Antibody Fv design against a molybdopterin synthase sulfur carrier subunit

The target is the molybdopterin synthase sulfur carrier subunit from Calditrichota.

Target sequence: MKVKLKFFAQLKEAARCSEKEVEMAAGARVADLARLLGEQFPEIDKYLNTVSFAVDNEYATPETPLHEGCEVALIPPISGG

Starting Fv, numbered sequentially along each chain: VH: EVKLLESGPGLVQPSQTLSLTCTVSGFSLTDYGVSWVRQPPGKGLEWIAAISFFDEKTYNSALKSRLSINRDTSKSQVFLKMNSLQTEDTAIYFCTREDLDDFLDYWGPGTMVTVSS VL: DIQMTQSPPSLSASLGDKVTITCQASQDVLQILAWYQQKPGKAPRQLIRYISTLLLGTPSRFSGSGSGRDFSFSISNVASEDIASYYCLQEFSDPTFGAGTKLEIK

Predicted starting complex, target first:
């Protein structure tokens, strides 16, 4: 199952790309993706416990299922002004 | 001090190619991206192209076939080329910096481009 | 492409008034929304990012709110220096500006 990642802000800076495709097992959920990202992208791992995930432009939970070709945005927390 | 400065030809004729340069100082193009935004006289703002700090290029979909953006990081310059100019391309062209949150934080003063025969 | 529908296209206000400008996005922009001020003959200046976060130097009488697709920008206690055009901008995808709102003081 192919999933498209979309990076924003400090994740984009750390990853040095705006988009990335990853392969996930069938039946994978957002929590499984977060674990995979921490293993495969050590440069962003420190941000993963504070980011919000959105699947196909809707905020998701750790239990949200992924699907073939879905787009997952990683939205870092907003700095207070 | 962060600065951006646009330069361009001023007056061009229809069907010609526009070449604009954005010269930046106070930051490195290897650390921040740059966008181009235009504004026709009396009208609103339109984003047209960007180049990221890692050389990723994006274009406004309506204009993409006519646009090319490039940079020379050693000269602190970003270049915009637009071919097949028409009178509706008459506008002030701004370059602006993409900050670390991907917002447009610093702007040049803009350069007026008039497309007229 | 995400379209931003901004209204009203123009406003006339008295000094001290509160004014409100709205933007509606064609899809959720996931908080990646900013507001810009452009005074006549000048480049735009960012006032607000992430819907409601005021940038350093933005007077506290400016505010932003909203969620999902519907966003508002307000100026309380309008002053003469607020004569400008105001634009929303989404950057969740390729950036798109609202059409702008021109504020005049009567």
């Amino acid at each position: 199952m192919k999933v498209k990642l979309k990076f924003f802000a400090q994740l984009k800076e750390a990853a040095r790309c705006s988009e990335k495709e990853v392969e996930m097992a069938a039946g994978a959920r957002v929590a499984d993706l977060a674990r995979l990202l921490g293993e495969q992208f050590p440069e962003i791992d420190k941000y993963l416990n504070t980011v919000s995930f959105a699947v196909d432009n809707e905020y998701a939970t750790p239990e949200t299922p992924l699907h073939e070709g879905c787009e997952v945005a990683l939205i870092p927390p907003i700095s207070g002004g | 001090e962060v600065k951006l400065l646009e330069s361009g030809p001023g007056l061009v004729q229809p069907s010609q190619t526009l070449s604009l340069t954005c010269t930046v100082s106070g930051f490195s193009l290897t650390d921040y991206g740059v966008s181009w935004v235009r504004q026709p006289p009396g009208k609103g703002l339109e984003w047209i192209a960007a180049i990221s700090f890692f050389d990723e290029k994006t274009y406004n979909s309506a204009l993409k076939s006519r646009l090319s953006i490039n940079r020379d990081t050693s000269k602190s310059q970003v270049f915009l080329k637009m071919n097949s100019l028409q009178t509706e391309d008459t506008a002030i062209y701004f370059c602006t910096r993409e900050d670390l949150d991907d917002f447009l934080d610093y702007w040049g003063p803009g350069t007026m481009v008039t497309v007229s025969s | 492409d995400i379209q931003m529908t901004q209204s009203p296209p123009s406003l006339s206000a008295s000094l001290g008034d509160k004014v409100t400008i709205t933007c509606q996005a064609s899809q959720d922009v996931l908080q990646i929304l900013a507001w810009y001020q452009q005074k006549p003959g000048k480049a735009p200046r960012q006032l607000i990012r992430y819907i409601s976060t005021l940038l350093l130097g933005t007077p506290s009488r400016f505010s932003g709110s909203g969620s999902g697709r519907d966003f508002s920008f307000s100026i309380s206690n309008v002053a003469s220096e607020d004569i400008a055009s105001y634009y929303c901008l989404q950057e969740f995808s390729d950036p798109t500006f609202g059409a702008g709102t021109k504020l005049e003081i009567k």

All structures and effects on binding described here are computed, and none has been tested by experiment.

After E to S at VH position 56 and T to Y at VL position 53, predicted binding deteriorates sharply, so the starting design stays. VH E56 hydrogen bonds to target S18, whereas the shorter serine makes no steady contact. VL T53 grazes the target's tail from I78 to G81, and tyrosine grazes only I78. VL L30 also loses its packing against target N57. The lost hydrogen bond is a plausible cost, but the two mutations cannot be judged separately here.

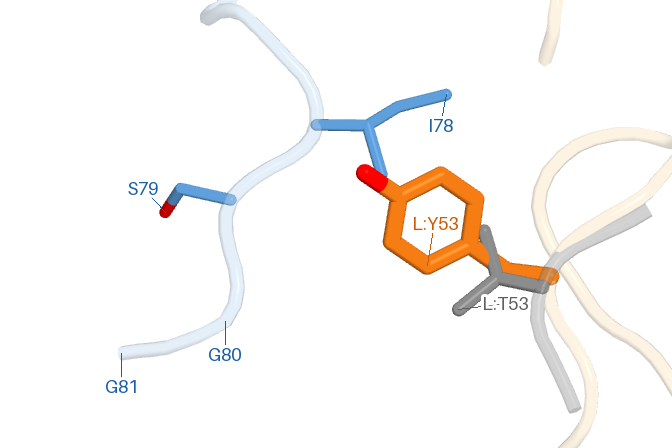
T to Y at VL position 53 beside target I78, S79, G80 and G81, with the old side chain gray, the new one orange and target residues blue. Here and below, any dashes link polar atoms that lie close in one sampled model; a bond that most other predictions lack is treated as absent in the text.

The variant with L to S at VH position 100 and L to F at VL position 30 is predicted to bind more strongly than the starting design, and becomes the best design so far. Leucine and serine at VH 100 both only brush target A9, Q10 and E13. VL F30 keeps the leucine's contacts with target A54, N57 and Y59 and adds E58 and I75, while VL F92 loses N57. The larger ring may fill this partly hydrophobic patch better, although the gain belongs to the pair.

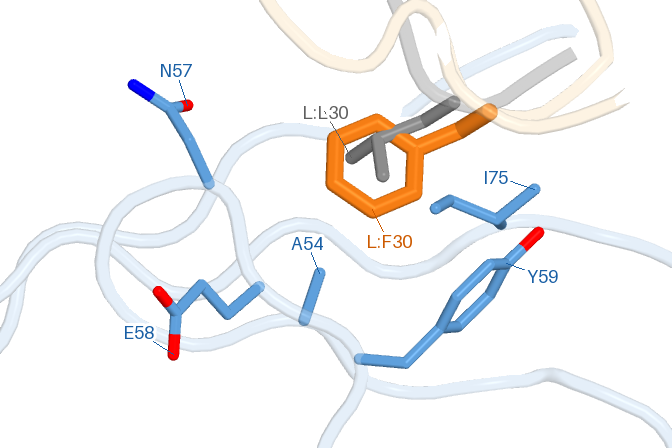
L to F at VL position 30, with target A54, N57, E58, Y59 and I75.

According to the model, D to T at VL position 28 likely enhances binding, and it is carried forward. The aspartate barely reaches target N57 and Y59, whereas threonine packs against N57. Nearby, VL Q31 gains a hydrogen bond to the backbone of target P76, VL F92 picks up I75, and VL F30 gives up E58. Removing a negative charge near target E58 may help the loop settle.

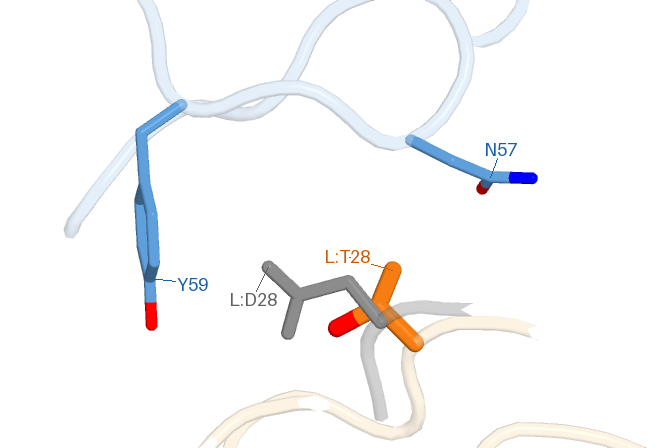
D to T at VL position 28, with target N57 and Y59.

Together, S to G at VH position 100 and T to S at VL position 28 appear inconsequential for predicted binding, and neither is kept. Glycine skims target A9, Q10 and E13 as serine does. VL S28, lacking threonine's methyl group, only brushes target N57, but VL Q27 gains a hydrogen bond to that residue, which may compensate.

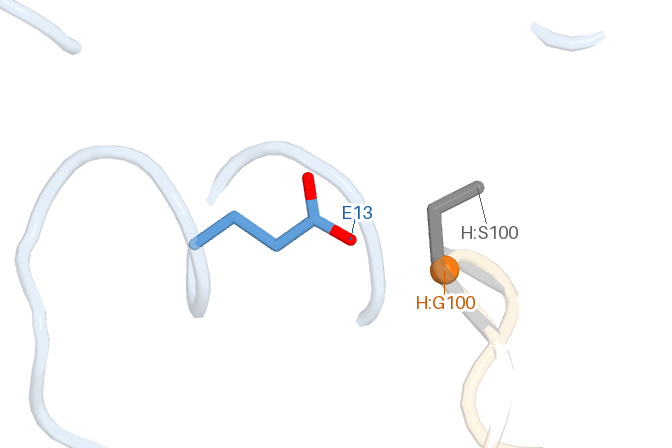
S to G at VH position 100, with target E13.

With S to G at VH position 100 alone, the modeled complex is likely no different in strength, and serine stays. A faint contact with target E13 disappears and those with A9 and Q10 remain. The serine side chain seems to contribute little.

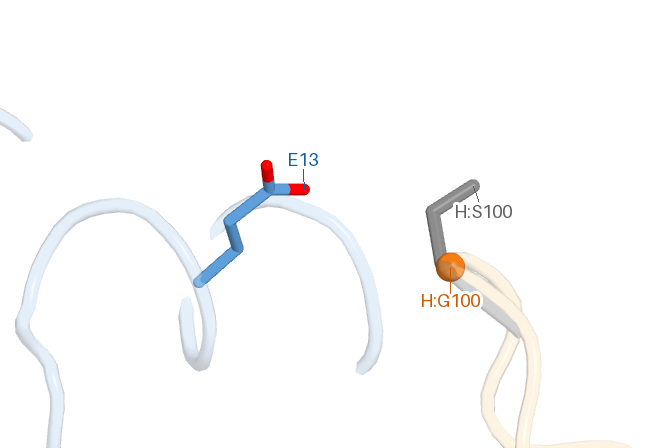
S to G at VH position 100, shown against target E13.

After S to F at VH position 100 and D to G at VH position 101, predicted binding deteriorates, and both are dropped. The phenylalanine packs against target A9, K12 and E13, where serine makes only glancing contacts, and position 101 barely meets A9 with either residue. More contact therefore brings no benefit here. A hydrophobic ring may suit these charged neighbors poorly, or glycine may loosen CDR-H3.

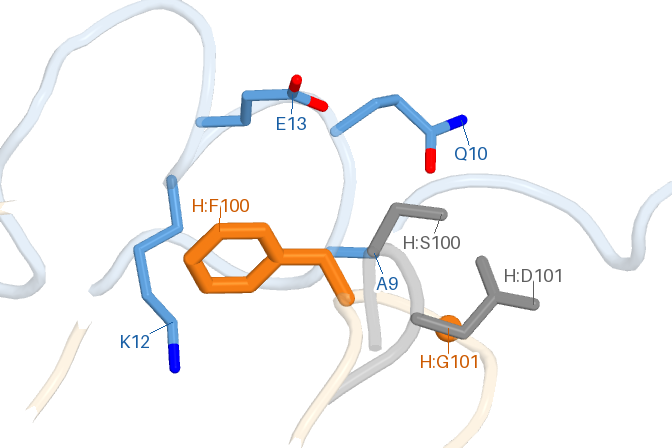
S to F at VH position 100 and D to G at VH position 101, with target A9, Q10, K12 and E13.

The variant with Q to H at VL position 31 is expected to bind more strongly and becomes the best design so far. Both residues hydrogen bond to the backbone of target P76 and pack against I78, so the contacts alone do not explain the gain. The flatter, less flexible histidine may hold the same arrangement more readily.

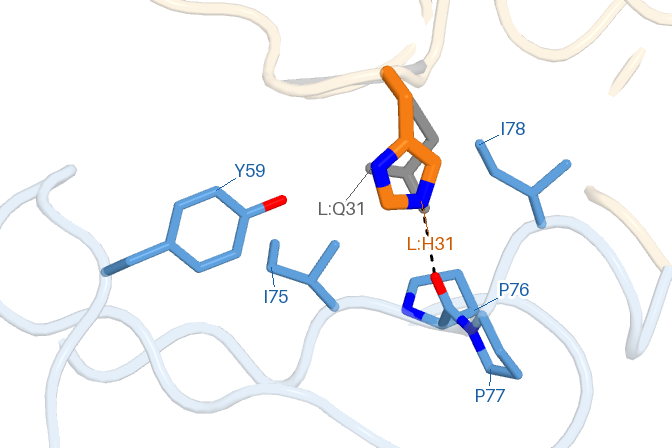
Q to H at VL position 31, with target Y59, I75, P76, P77 and I78.

The model suggests that F to Q at VH position 54 diminishes binding, so phenylalanine stays. Its ring lies against target K12, R16 and C17. Glutamine keeps only R16, adding a hydrogen bond to its backbone, and VH E56 loses its bond to the backbone of target S18. The new polar contact apparently cannot replace a broad ring resting on the aliphatic parts of lysine and arginine.

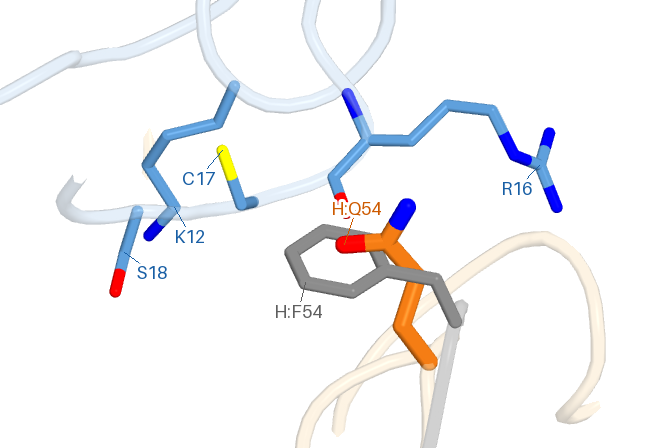
F to Q at VH position 54, with target K12, R16, C17 and S18.

H to E at VL position 31 appears highly detrimental to predicted binding and is discarded. Glutamate hydrogen bonds to target Y59 but gives up both the P76 backbone bond and the packing on I78. Proline's backbone offers only a carbonyl oxygen, which needs a donor. Glutamine and histidine can supply one, and a charged carboxylate cannot.

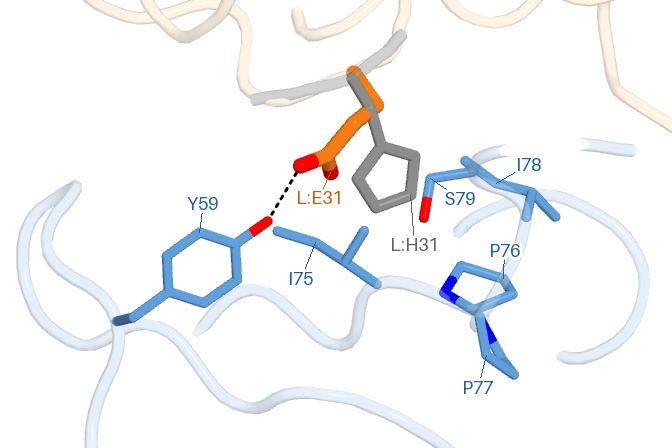
H to E at VL position 31, with target Y59 and I75 through S79.

With Y to V at VL position 50, the modeled complex is likely much looser than with the best design so far, and tyrosine is retained. Both residues pack against target I78, and across the interface VH E56 loses its bond to the backbone of target S18. These contacts do little to explain so large a drop. Valine may cover too little of the target's tail or let the Fv shift.

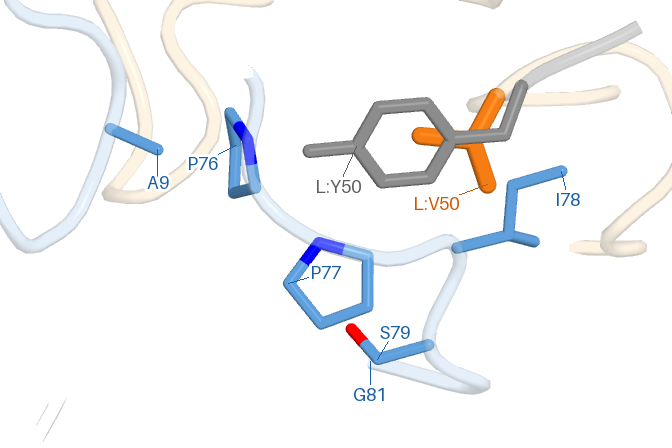
Y to V at VL position 50, with target A9, P76, P77, I78, S79 and G81.

After T to L at VL position 28 and H to D at VL position 31, predicted binding deteriorates sharply, and neither is kept. Leucine packs on target E58 in place of N57. Aspartate loses the P76 backbone bond and only grazes target I75 and I78, while VL F92 loses I75. This resembles the result with glutamate and fits the need for a donor at position 31, though leucine may share the blame.

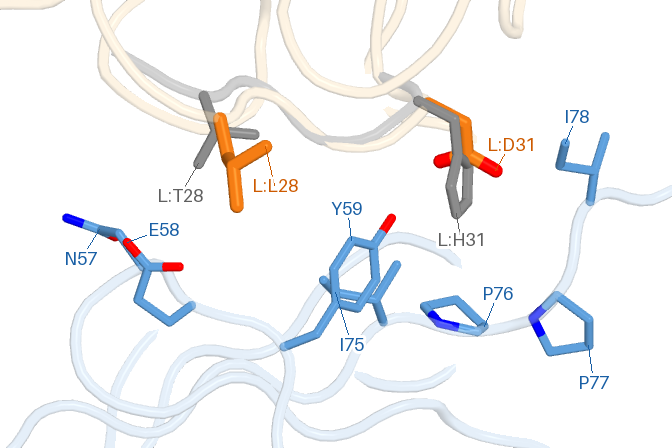
T to L at VL position 28 and H to D at VL position 31, with target N57, E58, Y59 and I75 through I78.

The variant with F to A at VL position 30 is predicted to bind far less strongly than the best design so far and is dropped. Alanine still meets target Y59 and I75 but no longer packs on A54 or N57. A hydrogen bond gained between VL Q27 and target N57 does not make up for it. This isolated change supports the idea that the patch needs a bulky hydrophobic side chain.

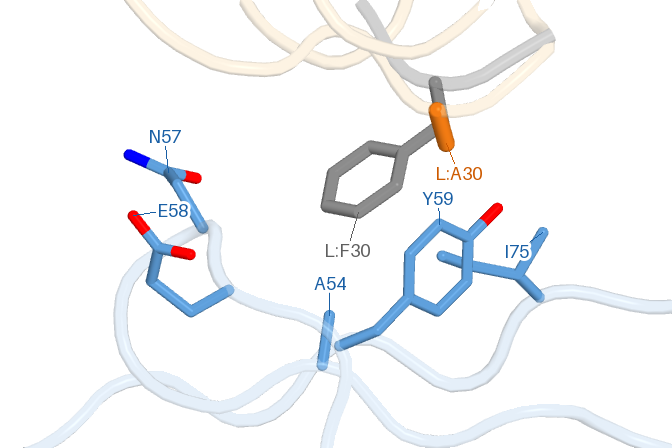
F to A at VL position 30, with target A54, N57, E58, Y59 and I75.

In the model, F to T at VL position 92 likely diminishes binding greatly, so it is not adopted. The backbone hydrogen bond to target K6 survives, but the ring's packing against F8, N57, A73 and I75 is gone. VL T28 also loses its packing on target N57, while VL Q27 gains a hydrogen bond there. Threonine is probably too small and polar to cover this largely hydrophobic surface.

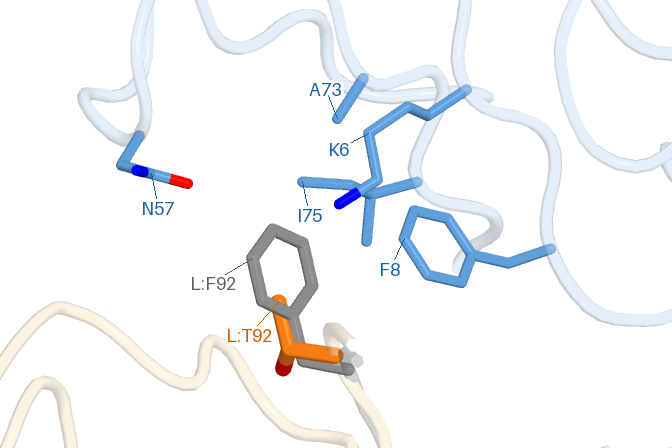
F to T at VL position 92, with target K6, F8, N57, A73 and I75.

D to I at VH position 102 combined with Q to L at VL position 27 appears detrimental to predicted binding, and both are discarded. VH D102 forms a salt bridge with target K12 and a hydrogen bond to the backbone of A9. Isoleucine can do neither and packs on target F8 instead. VL position 27 barely reaches target N57 either way, so the aspartate's loss is the likelier cause, though it is not tested alone.

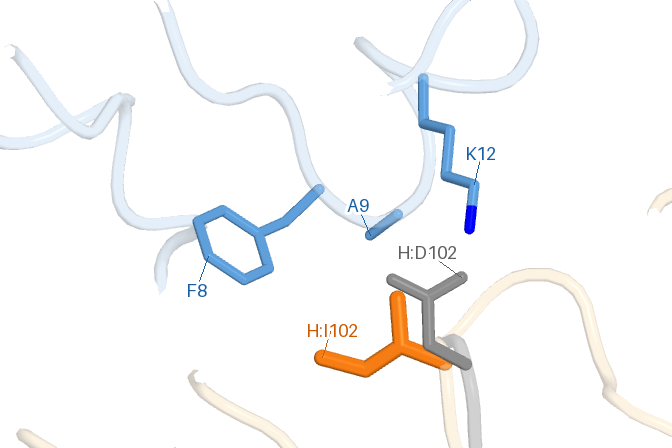
D to I at VH position 102, with target F8, A9 and K12.

With E to Y at VH position 56, the modeled complex is likely looser, and glutamate stays. It hydrogen bonds to both the backbone and the side chain of target S18, whereas tyrosine only skims S18 and E19. As with the earlier serine, the replacement seems unable to reproduce the carboxylate's reach and geometry.

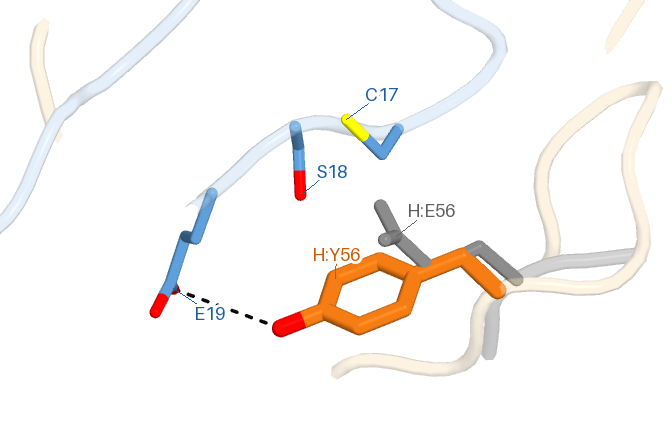
E to Y at VH position 56, with target C17, S18 and E19.

After F to Y at VH position 53, predicted binding remains comparable, and the best design so far is unchanged. Both rings pack against target E13, and tyrosine adds a hydrogen bond to its backbone. That bond may only repay the cost of drawing the hydroxyl away from water.

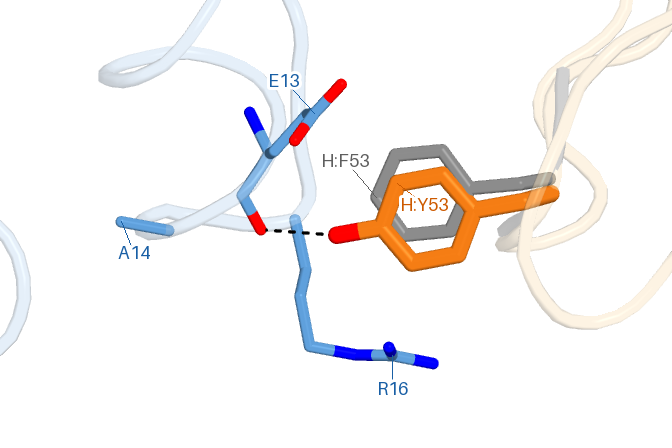
F to Y at VH position 53, with target E13, A14 and R16.

The variant with F to W at VL position 92 is expected to bind less strongly and is not kept. Tryptophan still packs on target F8, A73 and I75 but loses N57 and the backbone bond to K6, and VL I32 loses target F8. The larger ring probably displaces its surroundings. Taken with the threonine result, this suggests a site sized for phenylalanine.

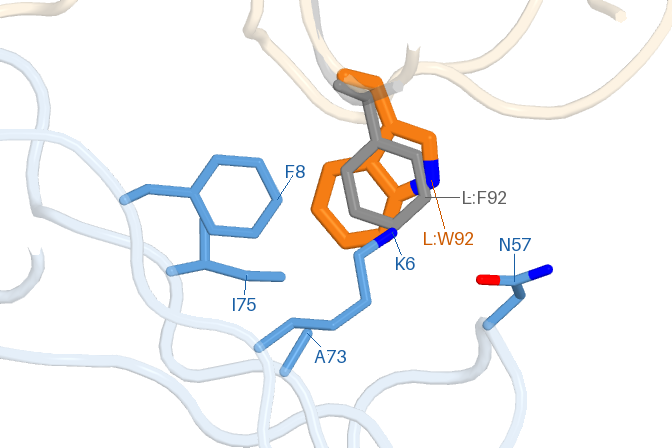
F to W at VL position 92, with target K6, F8, N57, A73 and I75.

By the model's estimate, S to G at VH position 100, now in the design carrying VL H31, likely has no effect on binding, so serine remains. Both residues lightly touch target A9, Q10 and E13, again suggesting that this side chain does little at the interface.

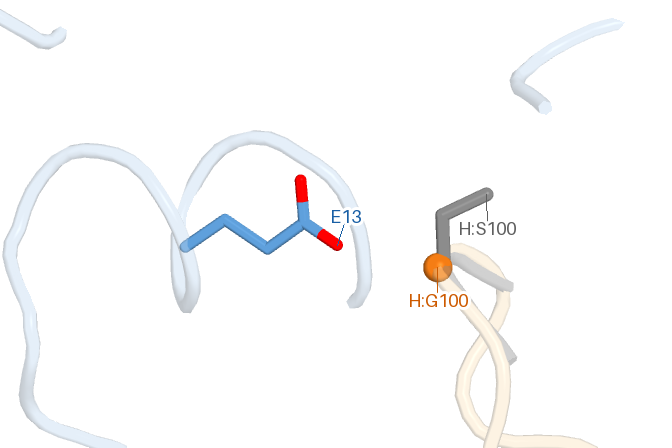
S to G at VH position 100, next to target E13.

The best design overall carries L to S at VH position 100 and, in VL, D to T at position 28, L to F at position 30 and Q to H at position 31. It is predicted to bind far better than the starting design, and its interface is modeled with confidence.

Final Fv: VH: EVKLLESGPGLVQPSQTLSLTCTVSGFSLTDYGVSWVRQPPGKGLEWIAAISFFDEKTYNSALKSRLSINRDTSKSQVFLKMNSLQTEDTAIYFCTREDSDDFLDYWGPGTMVTVSS VL: DIQMTQSPPSLSASLGDKVTITCQASQTVFHILAWYQQKPGKAPRQLIRYISTLLLGTPSRFSGSGSGRDFSFSISNVASEDIASYYCLQEFSDPTFGAGTKLEIK

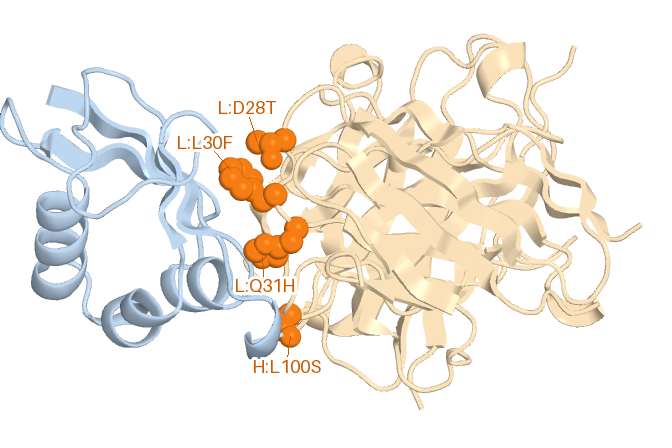
The whole final complex, with the target pale blue, the binder pale orange and side chains that differ from the start as orange spheres.

Against this target, the predictions favor aromatic VL side chains over the mostly hydrophobic surface around target F8, A54, Y59, A73 and I75. Phenylalanine is preferred at VL 30 and VL 92, with VL I32 helping to cover F8. Toward the target's tail, they favor a hydrogen bond donor at VL 31 for the P76 backbone, histidine more than glutamine, and tyrosine at VL 50 against I78. A small neutral residue, threonine or serine, suits VL 28 beside target N57.

In VH, the predictions favor phenylalanine at 54 against target K12, R16 and C17, glutamate at 56 for S18, and probably aspartate at 102 for K12 and the A9 backbone. VH 53 accepts phenylalanine or tyrosine, and VH 100 accepts serine or glycine. They disfavor acidic residues at VL 31, small replacements for the rings at VL 30, 50 and 92, tryptophan at VL 92, and trading broad packing for a hydrogen bond at VH 54.